The target is the tail terminator from Paenibacillus: MALISEIEAIEAFIRAKYPQASYEKQTVPEQPTPGLFVVRFLRDGRTLETGMHYRIDRDYQIIHFARYPEETMPVMSELSAAIYAEGGLPDVHMRFEGFGFAQPVLTENKIYATVGVLQTTVREMKPQRQYDKINHIHPRYV

The starting antibody Fv, with each chain numbered sequentially: VH: EVQLQQSGPELVKPGASVKMSCKASGYTFTDNDFHWVKQKPGQGLEWIGYIDIVLGITKYNEKFKGKATLTSDKSSSTAYMELSSLTSEDSAVYYCARLLLGNYWGQGTLVTVSA VL: DIVMTQSPATLSVTPGDRVSLSCRASQSVRRRLHWYRQKSHESPRLLIKYAAELESGIPSRFSGSGSGSDFTLSINSVEPEDVGVYYCQNSGPFTLTFGSGTKLEIK

All structures and binding effects here are computed, not measured.

## Variant 1: heavy 100

With serine in place of heavy Leu100, the antibody is predicted to bind more tightly. In CDR-H3, leucine lies against target Arg43 and hydrogen-bonds to it through the backbone. Serine also bonds to Arg43 but rests on target Leu42, while neighboring heavy Leu101 trades Arg43 for target Phe41. A smaller side chain may help the loop settle. This becomes the reference, the design that further mutations build on.

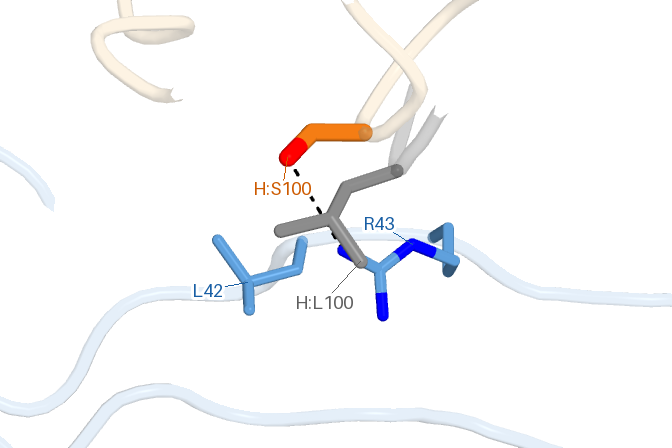
Serine (orange) in place of heavy Leu100 (gray), with target Leu42 and Arg43 (blue). Each close-up shows one of several predicted models, with close polar atoms joined by dashes; a bond that most other predictions lack is treated as absent in the text.

## Variant 2: light 31, 32 and 49

Serine in place of light Arg31, tryptophan in place of Arg32 and threonine in place of Lys49 are together expected to reduce affinity. Ser31 removes a positive charge near target Arg55 but gives up a salt bridge to Asp57. Trp32 touches target Asp59 and Glu97 without arginine's charge pairing, and framework position 49 stays peripheral. The lost salt bridges are a plausible cause.

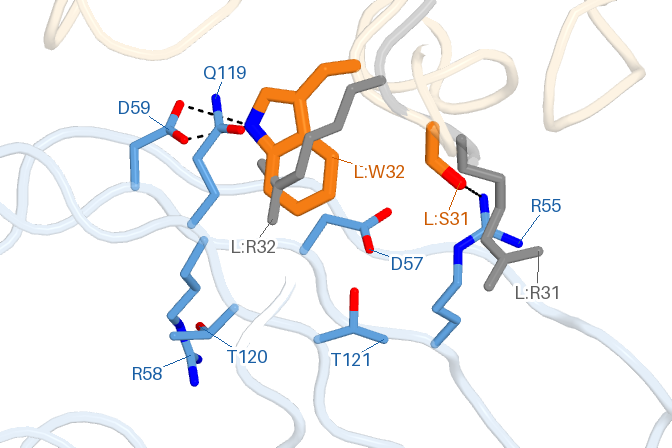
Tryptophan at light 32 and serine at light 31, with target Arg55, Asp57, Asp59 and Gln119.

## Variant 3: heavy 33, 52 and 56

The heavy chain takes phenylalanine in place of Asp33, asparagine in place of Asp52 and glutamate in place of Gly56. Predicted binding is far weaker. The original CDR-H1 and CDR-H2 residues only graze target Arg43, Gln61 and Val105, respectively. The variant cannot be placed reliably, so contacts do not explain the drop.

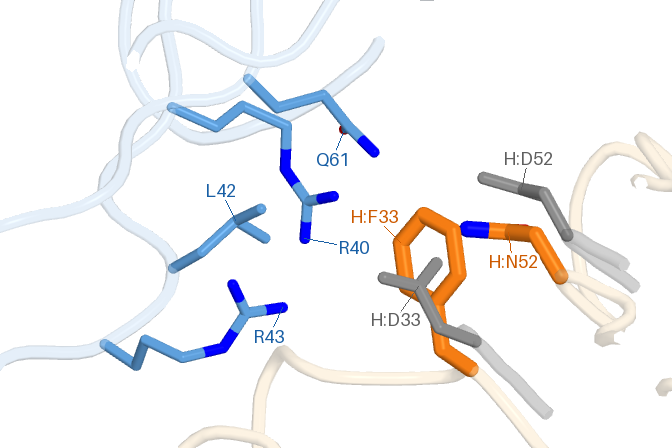
Phenylalanine at heavy 33 and asparagine at heavy 52, with target Arg40, Leu42, Arg43 and Gln61.

## Variant 4: light 32 and 50

Asparagine in place of light Arg32, with phenylalanine in place of Tyr50, is predicted to diminish binding sharply. In CDR-L1, Arg32 pairs with target Asp59 and Glu97 and bonds to the backbone of Arg58 and Thr120. Asparagine reaches only target Gln119. Phe50 preserves tyrosine's packing, which points to the missing arginine as the likelier cause.

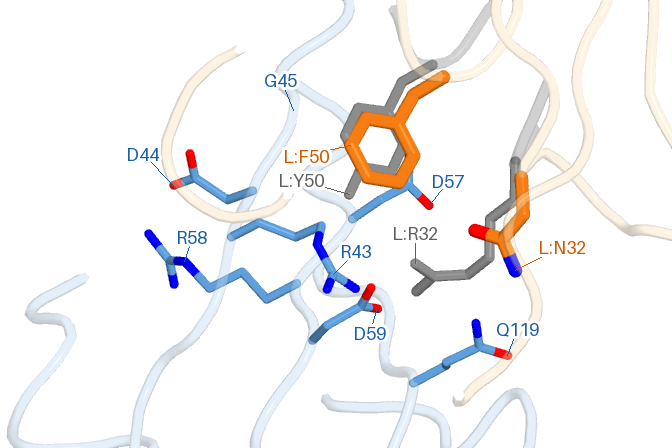
Phenylalanine at light 50 and asparagine at light 32, with target Asp44, Asp57, Asp59 and Gln119.

## Variant 5: heavy 30, 32 and 50

With methionine in place of heavy Thr30 and glutamine in place of both Asn32 and Tyr50, the antibody is predicted to bind more weakly. Met30 leans on target Gln26 but loses threonine's hydrogen bonds to Gln26 and Arg40. Gln50 drops tyrosine's bond to target Gln61, and position 32 remains marginal. A new salt bridge from heavy Asp52 to target Arg40 apparently cannot compensate.

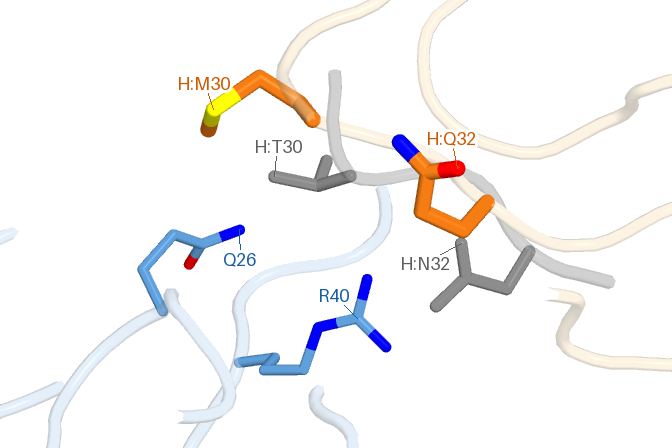
Methionine at heavy 30 and glutamine at heavy 32, with target Gln26 and Arg40.

## Variant 6: light 30

Asparagine in place of light Arg30 leaves predicted binding about the same. This CDR-L1 position still touches target Glu97 but no longer forms a salt bridge, suggesting that its charge is dispensable. The mutation is not carried forward.

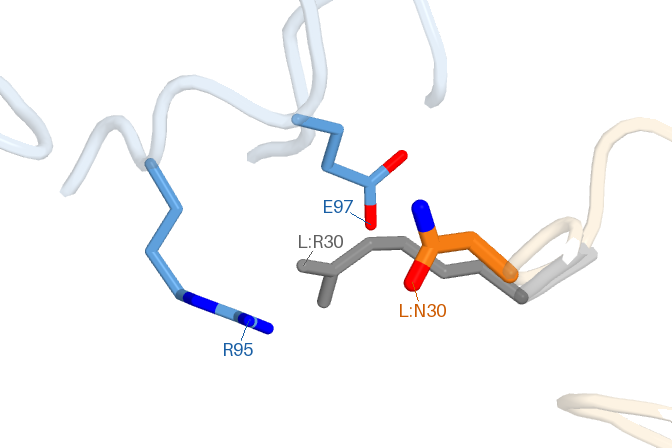
Asparagine at light 30, with target Arg95 and Glu97.

## Variant 7: heavy 100

Valine in place of heavy Ser100 is expected to reduce affinity. Valine sits against target Arg43 without serine's hydrogen bond or its contact with Leu42, and heavy Leu101 leaves target Phe41. Since leucine also trails serine, this spot seems to prefer a small polar residue to a hydrophobic one.

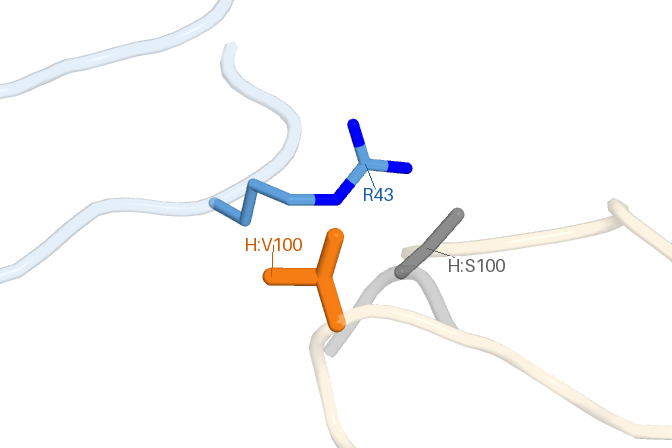
Valine at heavy 100 beside target Arg43, with the reference overlaid on the new pose.

## Variant 8: heavy 33 and 100

Leucine goes in place of heavy Asp33 and asparagine in place of Ser100, and predicted binding is weaker. Asn100 keeps serine's contacts with target Leu42 and Arg43, while Leu33 loses aspartate's faint touch on Arg43. In CDR-H2, heavy Leu55 comes off target Ile63, and heavy Ile57 off Thr114 and Val115. That lost packing may matter, but neither mutation can be blamed alone.

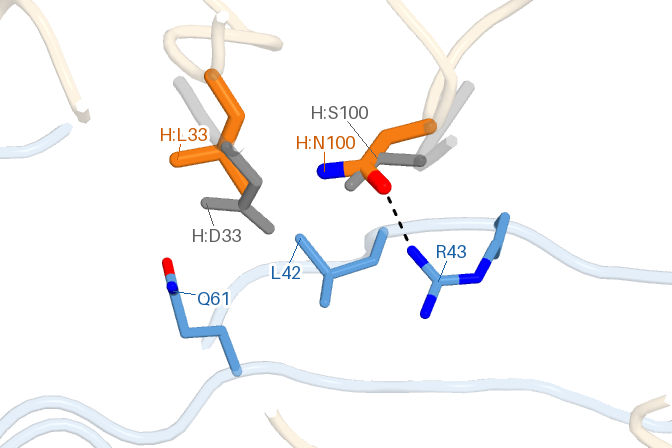
Asparagine at heavy 100 and leucine at heavy 33, with target Leu42, Arg43 and Gln61.

## Variant 9: light 32 and 93

Leucine in place of light Arg32, plus glutamine in place of Pro93, is expected to reduce affinity greatly. In the reference, Pro93 of CDR-L3 covers target Phe99, Gly100, Val117 and Gln119. Leucine cannot supply Arg32's salt bridges, but without a trustworthy structure for this variant, any explanation is tentative.

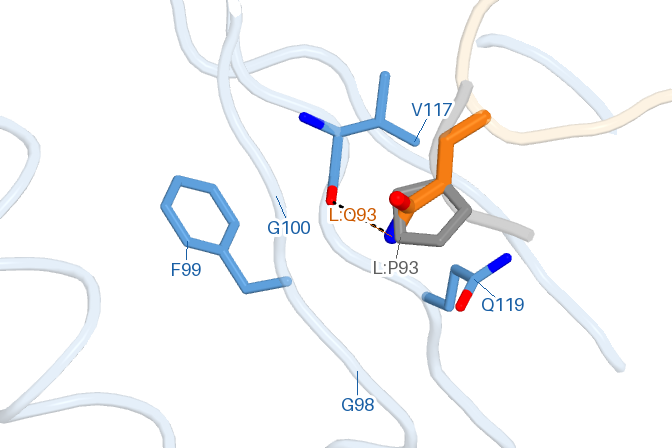
Glutamine at light 93, with target Phe99, Gly100, Val117 and Gln119.

## Variant 10: light 32 and 53

Isoleucine in place of light Arg32 and proline in place of Glu53 are predicted to diminish binding. Ile32 loses arginine's polar network and merely brushes target Glu97, Gly98 and Gln119. Pro53 meets target Arg55, giving up glutamate's contact with Gly45 and its bond to the Arg46 backbone. The whole antibody shifts, perhaps because these anchors are gone.

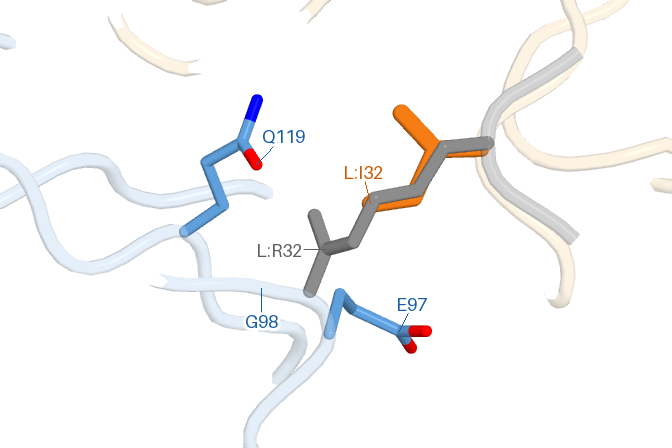
Isoleucine at light 32 near target Glu97, Gly98 and Gln119, with the reference overlaid on the new pose.

## Variant 11: light 53

With aspartate in place of light Glu53, predicted affinity is essentially unchanged. The shorter acid in CDR-L2 still lies on target Gly45 and bonds to the Arg46 backbone, so either length seems to serve. The reference keeps glutamate.

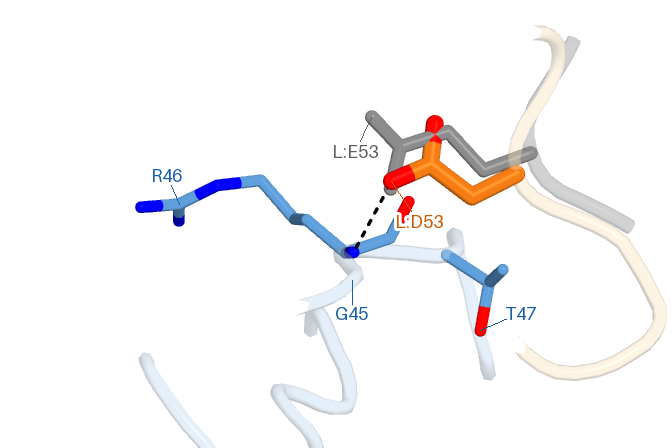
Aspartate at light 53, with target Gly45, Arg46 and Thr47.

## Variant 12: light 30 and 32

Given leucine in place of light Arg30 and serine in place of Arg32, the antibody is predicted to bind much more weakly. Leu30 touches target Glu97 without a salt bridge, and Ser32 bonds only to target Gln119. Because variant 6 tolerates losing Arg30, suspicion falls on position 32, though removing both charges may add to the cost.

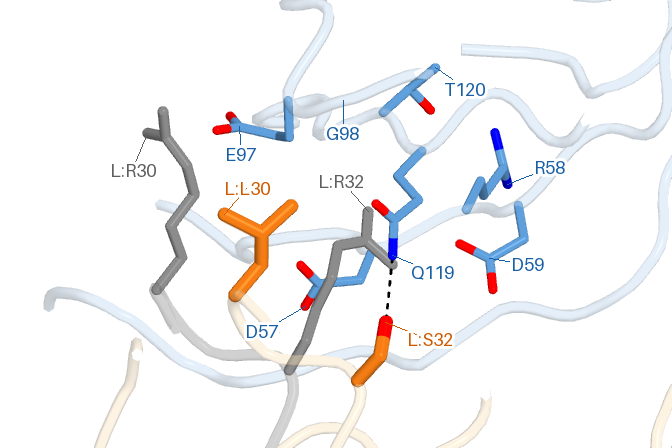
Serine at light 32 and leucine at light 30, with target Asp59, Glu97 and Gln119.

## Variant 13: heavy 54 and 101, light 50

This variant puts alanine in place of heavy Val54, glutamine in place of heavy Leu101 and phenylalanine in place of light Tyr50. The combination is predicted to boost binding. Ala54 meets target Val28, where valine has no stable contact. Gln101 keeps leucine's hold on target Phe41, adding a hydrogen bond to Gln26 and a backbone-to-backbone bond with Leu42. Phe50 retains target Asp44, Gly45 and Asp57 and picks up Arg43.

Elsewhere, heavy Asp52 gains a salt bridge to target Arg40 as heavy Thr30 lets go of it. The new polar contacts may help, but no mutation is tested alone. All three enter the reference.

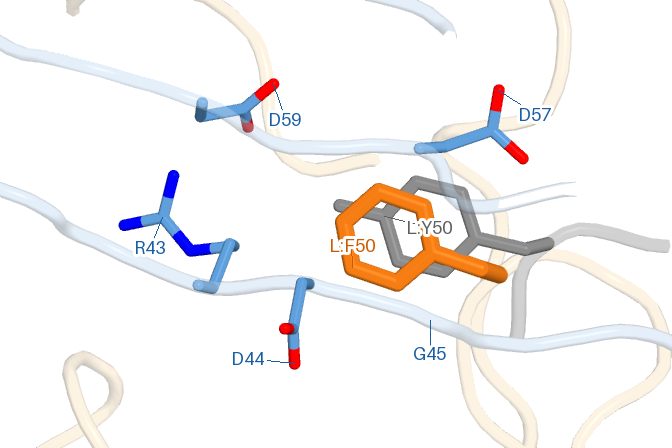
Phenylalanine at light 50, with target Arg43, Asp44, Gly45 and Asp57.

## Variant 14: light 30 and 93

Leucine in place of light Arg30, with lysine in place of Pro93, is expected to enhance affinity. In the current reference, proline touches only target Val117, whereas lysine spans Phe99, Gly100, Val117 and Gln119. It forms no salt bridge, so its long hydrocarbon stem may be the useful part. Leu30 exchanges arginine's hydrogen bonds to target Glu97 and Gln119 for packing against Gln119. The two effects cannot be separated, and both mutations are kept.

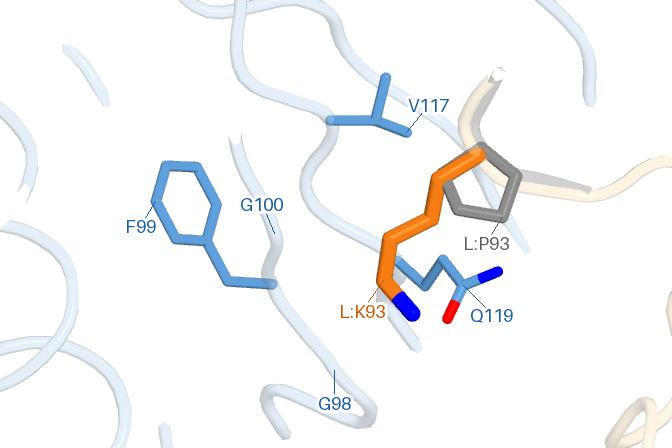
Lysine at light 93, with target Phe99, Gly100, Val117 and Gln119.

## What the predictions favor

Variant 14 is the best design, predicted to bind far more tightly than the start. It carries heavy Ala54, Ser100 and Gln101, and light Leu30, Phe50 and Lys93.

Its sequence: VH: EVQLQQSGPELVKPGASVKMSCKASGYTFTDNDFHWVKQKPGQGLEWIGYIDIALGITKYNEKFKGKATLTSDKSSSTAYMELSSLTSEDSAVYYCARLSQGNYWGQGTLVTVSA VL: DIVMTQSPATLSVTPGDRVSLSCRASQSVLRRLHWYRQKSHESPRLLIKFAAELESGIPSRFSGSGSGSDFTLSINSVEPEDVGVYYCQNSGKFTLTFGSGTKLEIK

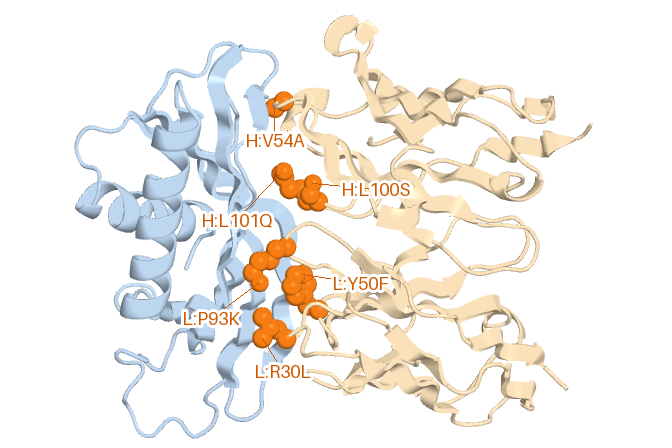
The final complex, with the target pale blue, the antibody pale orange and the mutated side chains as orange spheres.

The predictions favor arginine at light 32, facing the target's acidic Asp57, Asp59 and Glu97. Along the target strand from Phe41 to Arg43, they favor a small polar serine at heavy 100. Glutamine at heavy 101, alanine at heavy 54 and phenylalanine at light 50 are supported as a group, as are leucine at light 30 and a long lysine at light 93. Light 53 accepts either acid.

Hydrophobic packing completes the modelled interface: heavy Leu55 on target Ile63 and Phe65, heavy Ile57 on Val105, and light Phe94 around Phe101 and Val117, although none of these is mutated here.

The predictions argue against leucine or valine at heavy 100 and against the combined changes tried at heavy 30, 32 and 50 or heavy 33, 52 and 56. Most consistently, they argue against replacing light Arg32: every variant that does so is predicted to bind more weakly, though each also carries another mutation.